The target was a universal stress protein from Actinomadura, possibly a single domain of it, with the sequence: MLVHDRDVPAGLRRYAGEAVEVVIGHRGRGGFTELLLGSTGLRLAGHYPGPVIVVRDQTGTTAGEVVVGLDLTEDPEPALDYAFAAAAARGARLRALHAWRPAPLAAKAGVDLQGAARTLLNHLAAVLAPWQDRHPDIEIVRDVVIGHPVDELVESGATADLVVVGSRGRSFPLGSVSHGVIHHARCPVAVVRPYD

The starting binder was a nanobody (VHH) of 124 residues: QVQLVESGGGLVQTGDSLRLSCAASGRTSGIRAMGWFRQAPGKERELVAAILLRDGSTYYADFAKGRFTISRDNAKNMLYLRMSSLKPEDTAVYYCAAGLKSLLVDEPEDYNYWGQGTQVTVSS

In silico complex, binder last:
């Protein structure tokens, strides 16, 4: 199902509830690159119970990589289910990206940032293990980076075919990470809701 | 798939300098880190130096600090290791490596692609 932002009436949201996923354009009025997502598209991305994909103008290079952003403090299952399915369908590698910021005092105290990152990597590996078992054919990159989640997901998306993010809740407004990634990413962004 | 080809190894004398080169080709867009490792006979592969592609941050093993310099030419997809003040204990096969992880660089397991290696022999 393909929908333009400005052309999504209330009746269309009802039909979208029967679909596997909804695809919307980033521009709403025949505009071009870097236009703001319209209020209808943003409301749909925040309220639709299934996945919403925000499509953008993208030069036609196939990177062969799907990026999923993981917040390790929330349920990863909906975003991981979608991201692994998307990677499998594309024959793409999956990059599971966790962005974090060490406390300033810890850095000053000479904390081993490599060791701290390796601890987080081990946690990420444990979270991913059930999906790795179900998808032995998918090359998985478990990636931990220091930085702001929005900046790091946007940067990683520059070399990706799709960025998958969770929505913090089932209601509008979207969480700050998903909203920021939708606004700034240069590739398609899938926003995936928590399960009921 | 990424291919890495090292060059520049050889036989040199104690105190000499040498520059190793590594050409990367193939599907390089996902590479986040590159590094040099070495393996002497009977020893495990160990980090020499690494560079993060995002910001150019470099990491060196203790034995390399002050003697070795890692650098990269992004436009040519080339990685370099300049080695100076070489010692007999630097004799090893030197490997170029490329990793898909953004931060972790200090273990061989952090890297996804490896070259075939180039021999460096330092005579006394």
């Amino acid at each position: 199902m393909l929908v333009h932002d400005r052309d999504v009436p209330a009746g269309l949201r009802r039909y979208a509830g029967e679909a596997v996923e909804v695809v919307i354009g980033h521009r709403g009025r025949g505009g071009f690159t870097e236009l703001l997502l319209g209020s209808t598209g943003l409301r749909l991305a925040g309220h639709y119970p299934g996945p919403v994909i925000v499509v953008r103008d993208q030069t036609g290079t196939t990177a062969g990589e799907v990026v999923v952003g993981l917040d390790l403090t929330e349920d990863p299952e909906p975003a991981l289910d979608y991201a692994f399915a998307a990677a499998a369908a594309r024959g793409a590698r999956l990059r599971a990206l966790h962005a974090w910021r060490p406390a300033p005092l810890a850095a000053k105290a000479g904390v081993d940032l490599q060791g701290a990152a390796r601890t987080l990597l081990n946690h990420l590996a444990a979270v991913l293990a059930p999906w790795q078992d179900r998808h032995p054919d998918i090359e998985i990159v478990r990636d931990v980076v220091i930085g702001h989640p929005v900046d790091e997901l946007v940067e990683s998306g520059a070399t990706a075919d799709l960025v998958v993010v969770g929505s913090r809740g089932r209601s509008f407004p979207l969480g700050s990470v998903s909203h920021g990634v939708i606004h700034h990413a240069r590739c398609p962004v899938a926003v995936v809701r928590p399960y009921d | 798939q990424v291919q890495l080809v090292e060059s520049g190894g050889g036989l040199v004398q104690t105190g000499d300098s040498l520059r190793l080169s590594c050409a990367a080709s193939g599907r390089t867009s996902g590479i986040r880190a590159m590094g040099w490792f070495r393996q002497a006979p009977g020893k495990e592969r160990e980090l020499v130096a690494a560079i993060l592609l995002r910001d150019g941050s470099t990491y060196y093993a203790d034995f390399a600090k002050g003697r070795f310099t890692i650098s990269r030419d992004n436009a040519k997809n080339m990685l370099y290791l300049r080695m100076s003040s070489l010692k007999p204990e630097d004799t090893a096969v030197y490997y170029c490596a490329a990793g898909l992880k953004s931060l972790l660089v200090d273990e061989p397991e952090d890297y996804n692609y490896w070259g075939q290696g180039t021999q460096v022999t330092v005579s006394s």

Residues are numbered sequentially along each chain, not by an antibody scheme. The site combined a helix bearing Q114, R118 and L121, strands carrying R93, R95 and V141 to I146, an acidic helical patch around E152, and a loop at A63 and G64. The nanobody's CDR3 lay against the first helix and the strands, CDR1 reached the loop and R95, and CDR2 met E152. All structures and binding outcomes described here were computed, not measured. Each round mutated the incumbent, the best design up to that point, and was judged against it.

Round 1 changed K to Q at position 101 in CDR3, where the lysine had rested against target L121. The result was a predicted gain, and the variant became the incumbent. The glutamine only grazed target R142 and D143, so the benefit may have come from removing a positive charge near a hydrophobic residue and an arginine.

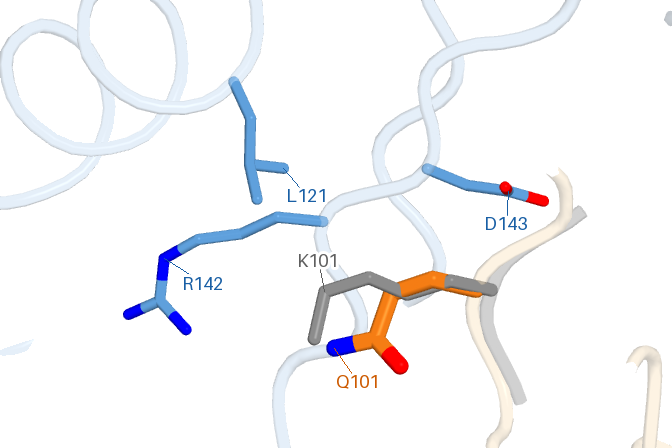
K to Q at position 101 near target L121, R142 and D143, with the old side chain gray, the new one orange and target residues blue. These views use one predicted model apiece and draw its polar contacts as dashes; the discussion ignores those that don't recur across predictions.

Round 2 combined G to R at position 30, S to A at 102 and L to F at 103. The backbone of G30 had hydrogen-bonded to target R95, S102 had bonded to target D143 and touched V145, and L103 had lain against target A117, V144 and I146. A large predicted loss followed. The variant could not be placed reliably, so crowding and the missing serine hydroxyl were only possible explanations.

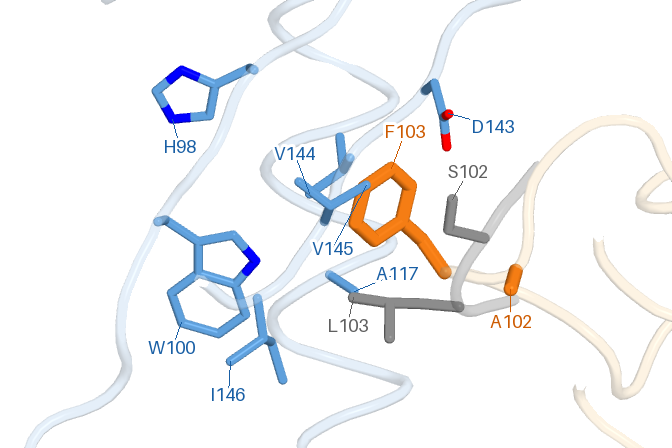
L to F at position 103 and S to A at 102, laid onto the earlier pose beside target A117 and D143 to I146.

Round 3 altered CDR3 with L to R at position 100, Q to G at 101 and V to L at 105. L100 had packed against target R93 and V141, its backbone bonded to R95, while the other two made only glancing contacts. The set was expected to hurt badly, and no trustworthy pose emerged. An arginine beside target R93 and R95 could have been repelled, but its effect was not isolated.

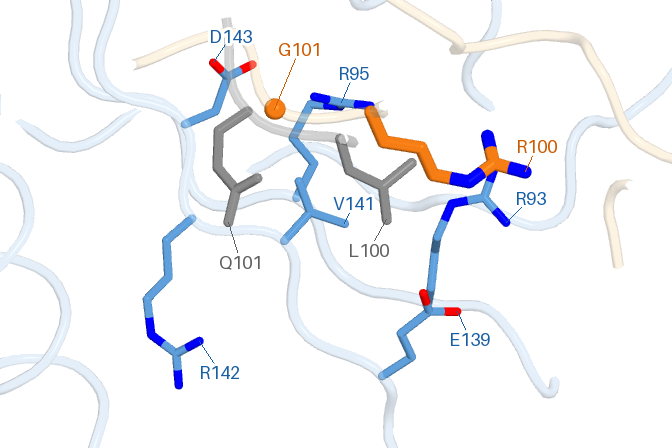
L to R at position 100 and Q to G at 101, with target R93, R95 and V141 to D143.

Round 4 introduced S to R at position 57 in CDR2 and E to R at 107. The serine had no stable contact, and the glutamate had brushed target R118. This pair was expected to help and was carried forward. R57 stayed clear of the target, while R107 packed against target R118 despite their shared charge. Arginines can stack through their flat guanidinium groups, which might explain the gain, although neither mutation was tested alone.

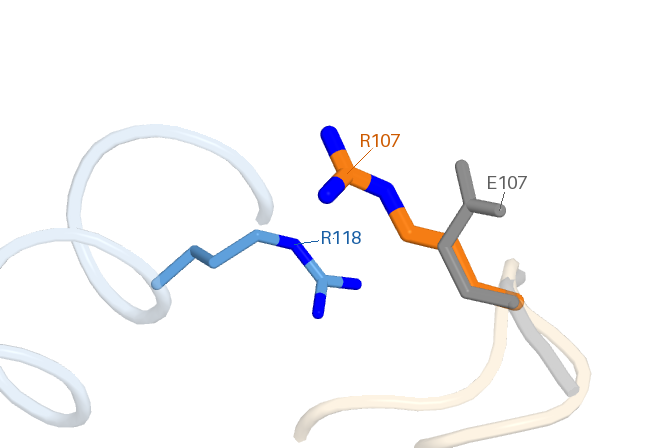
E to R at position 107 beside target R118.

In round 5, R to E at position 32 replaced a CDR1 arginine that had lain against the like-charged target R95. The predicted loss was large. The glutamate scarcely reached R95, and binder L103 lost its contacts with target Q114 and A117. Opposite charge might have seemed the better match, but the acidic E65 and D143 of the target were also nearby and probably favored a long, basic side chain.

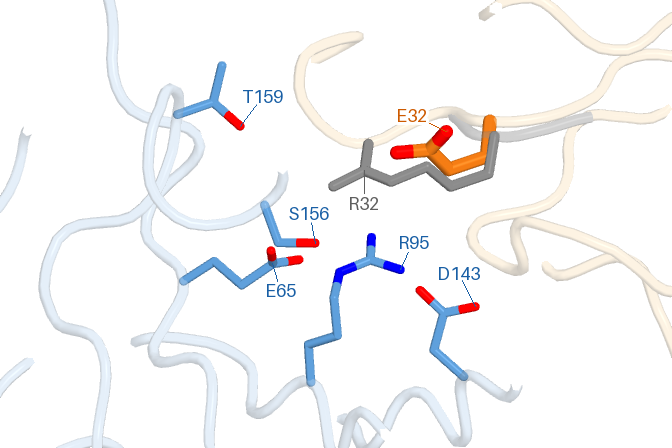
R to E at position 32 among target E65, R95, D143 and S156.

Round 6 tested V to L at position 105 alone, where the valine's backbone had hydrogen-bonded to target Q114. It was expected to hurt. The leucine made no lasting contact, and binder S102 lost its hold on target D143 and V145. The compact, β-branched valine may have helped to shape the loop.

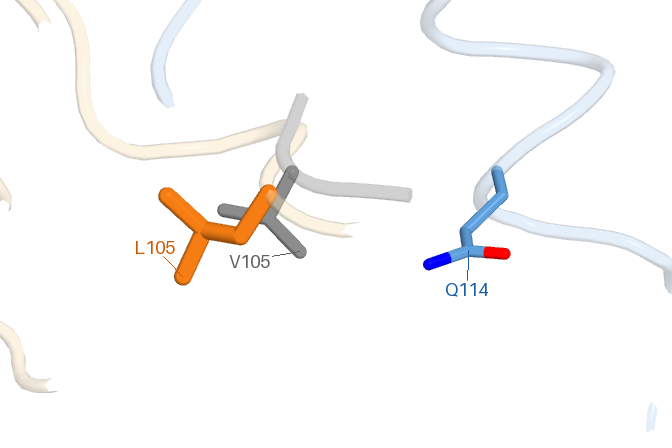
V to L at position 105 near target Q114.

Round 7 exchanged S for K at position 102, where the serine had bonded to target D143 through both backbone and side chain and had touched V145. This brought a predicted loss. The lysine formed no salt bridge with D143 or any other stable contact, and binder R54 parted from target E152. The position apparently suited a short hydrogen-bonding group better than a long charged one.

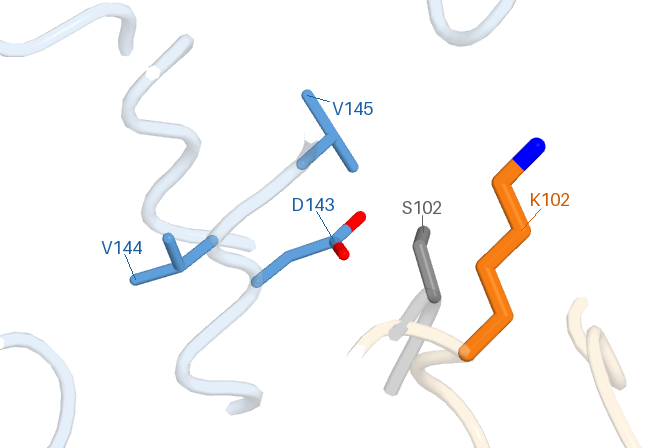
S to K at position 102 beside target D143, V144 and V145.

Round 8 paired L to M at position 100, whose leucine had lain on target R93 and V141, with D to S at 110, whose aspartate had formed a salt bridge with target R118. Together they were expected to hurt. Methionine preserved the leucine's contacts, but S110 lost touch with the target and binder S102 no longer bonded to target D143. The broken salt bridge was a plausible cause, though not a separately tested one.

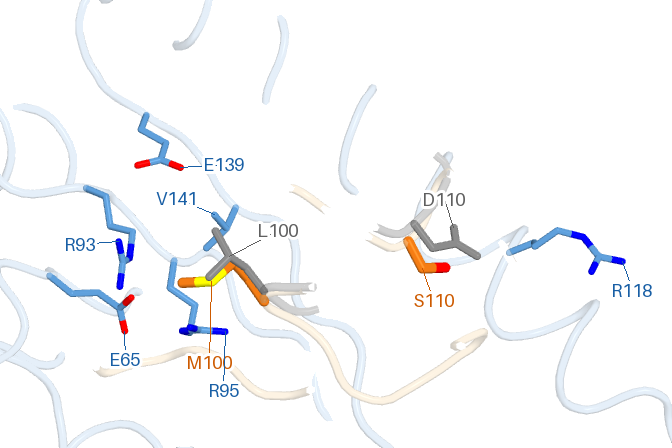
L to M at position 100 and D to S at 110, with target R93, R95, V141 and R118.

Round 9 made L to F at position 104 and R to Y at 107. L104 had covered target Q114, A117, R118 and L121, and R107 had leaned on R118. The incumbent stood, as the pair gave a predicted loss. Both rings still packed against R118, but F104 no longer touched Q114. A rigid ring may have fitted this helix less closely than leucine did.

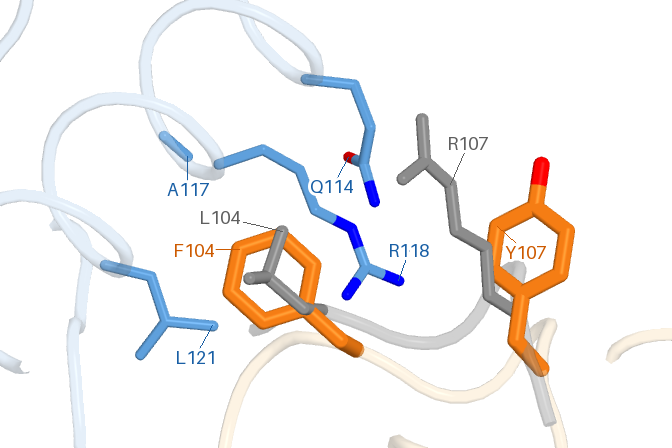
L to F at position 104 and R to Y at 107, against target Q114, A117, R118 and L121.

Round 10 brought G to V at position 99, Q to G at 101 and R to D at 107. G99 had no regular partner, Q101 had skimmed target L121, R142 and D143, and R107 had packed against target R118. The combination was expected to hurt severely. V99 found no partner, G101 made only faint contacts, and D107 failed to pair with R118. Moving a glycine within CDR3 could also have changed the loop's shape.

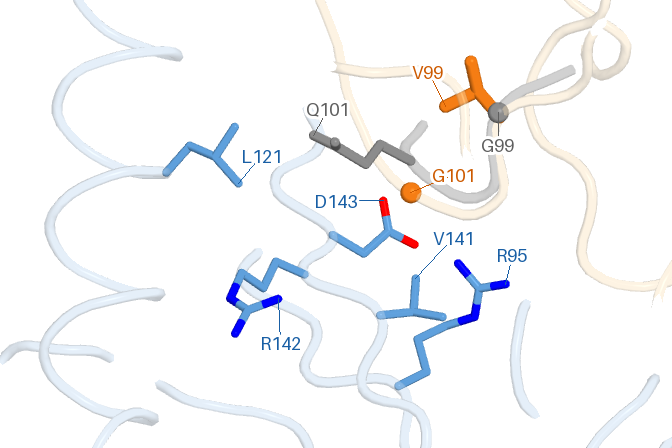
Q to G at position 101 and G to V at 99, near target R95, L121 and V141 to D143.

Round 11 comprised A to T at position 33, L to V at 103 and D to Y at 106. A33 had made no stable contact, L103 had touched target A117 and I146 with its backbone bonded to Q114, and D106 had formed a salt bridge with target R118. A predicted gain made this variant the incumbent. T33 remained off the target, V103 kept the leucine's contacts, and Y106 gave up the salt bridge to lie against target Q114. Binder R27 also gained packing on target R93. The added packing may have outweighed the lost ion pair, but no single mutation could be credited.

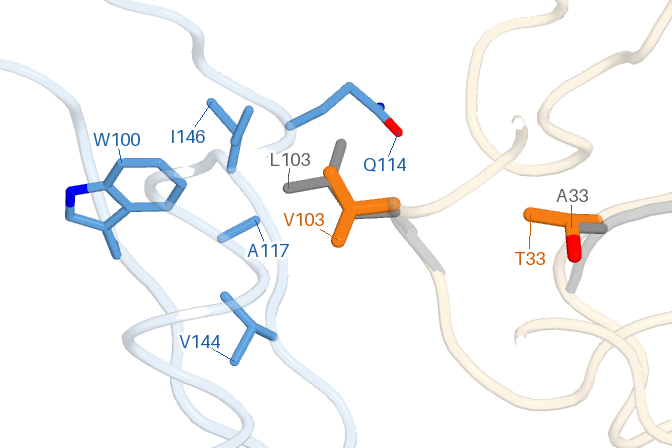
L to V at position 103 and A to T at 33, with target Q114, A117, V144 and I146.

Round 12 changed S to R at position 29 and Y to T at 59. S29 had touched target T159, and Y59, in CDR2, had just reached target Q114. The outcome was a large predicted loss. R29 extended to target T61 while keeping T159, but T59 made no contact. Elsewhere, binder R27, R54 and V103 lost interactions with target R93, E155 and Q114, respectively, suggesting a wider shift in the pose.

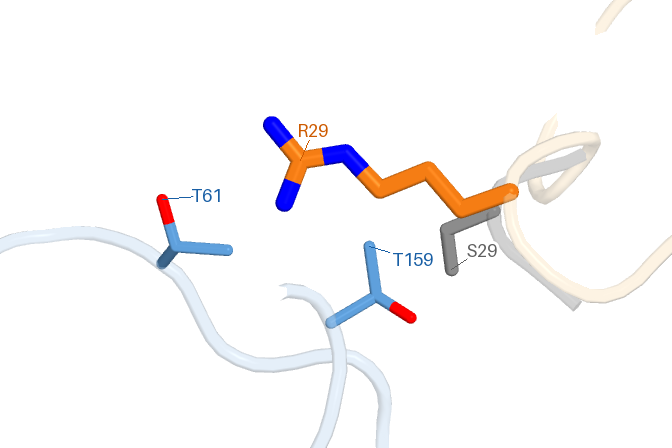
S to R at position 29 near target T61 and T159.

Round 13 joined Y to Q at position 59, on the fringe of target Q114, with L to M at 100, over target R93 and V141. These were expected to hurt greatly. Methionine again kept the leucine's contacts, Q59 made none, and the same interactions of binder R27, R54 and V103 vanished. The shared pattern suggested that Y59 supported the binding loops, although it was never mutated alone.

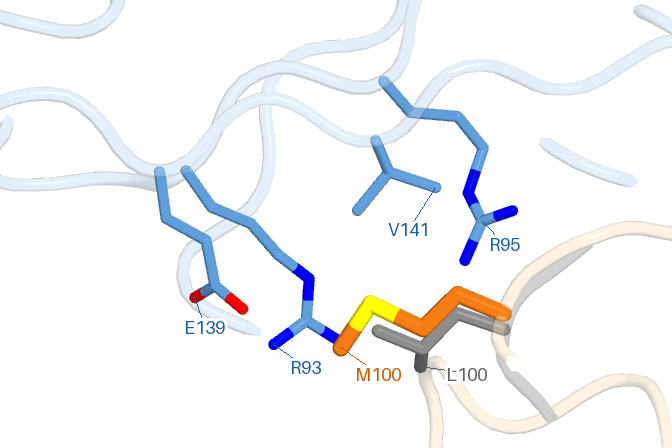
L to M at position 100 with target R93, R95 and V141.

Round 14 applied R to F at position 27 and Y to M at 106. R27 had bonded to the backbone of target G64 and packed against G64 and R93, while Y106 had rested on target Q114. A heavy predicted loss resulted. M106 still touched Q114, but F27 disengaged. Phenylalanine has no side-chain hydrogen-bond donor, which probably cost CDR1 an anchor.

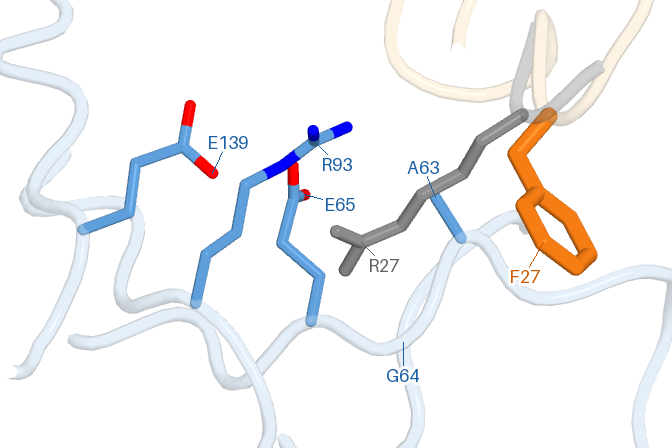
R to F at position 27 near target A63, G64 and R93.

Round 15 made G to N at position 30 and L to S at 100. Both original residues had bonded to target R95 through their backbones, and L100 had also covered target R93 and V141. The pair was expected to hurt. N30 touched R93 but lost the R95 bond, S100 kept R95 and V141 but not R93, and binder R27 slipped off R93. Serine was perhaps too small, and asparagine may have disturbed a backbone shape that glycine allowed.

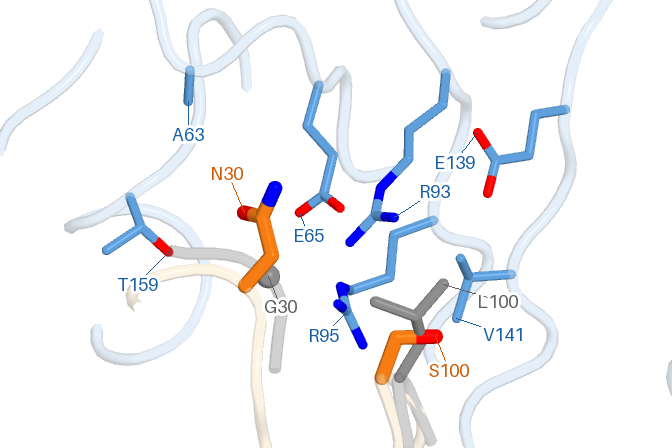
L to S at position 100 and G to N at 30, around target R93, R95 and V141.

The best design overall came from round 11, with a confidently modelled interface and a large predicted gain over the start. It carried A to T at position 33, S to R at 57, K to Q at 101, L to V at 103, D to Y at 106 and E to R at 107: QVQLVESGGGLVQTGDSLRLSCAASGRTSGIRTMGWFRQAPGKERELVAAILLRDGRTYYADFAKGRFTISRDNAKNMLYLRMSSLKPEDTAVYYCAAGLQSVLVYRPEDYNYWGQGTQVTVSS

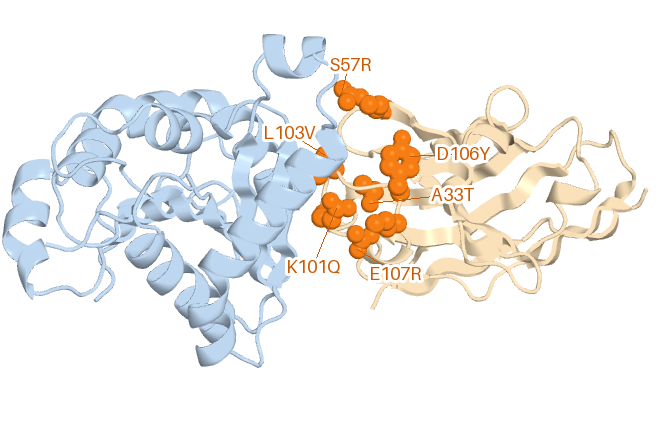
The final complex, with the target pale blue, the binder pale orange and side chains that differ from the start as orange spheres.

Against this target, the predictions favored a CDR3 with aliphatic side chains at 100, 103 and 104, covering target V141, I146 and L121, and a compact valine at 105 whose backbone bonded to target Q114. They favored a small hydroxyl at 102 for target D143 and neutral glutamine over lysine at 101. Less certainly, they favored tyrosine at 106 against target Q114, and arginine at 107 and aspartate at 110 against target R118. In the other loops, the best design kept glycine at 30 and tyrosine at 59, with arginines at 27 for the target's G64 backbone, at 32 for its E65 and S156, and at 54 for its E152 and E155. The clearest things to avoid were glutamate at 32, lysine at 102 and leucine at 105; phenylalanine at 27, 103 or 104 and glycine at 101 appeared only in combinations with predicted losses. Charge matching alone was a poor guide, since binder arginines beside target arginines were repeatedly part of the preferred designs.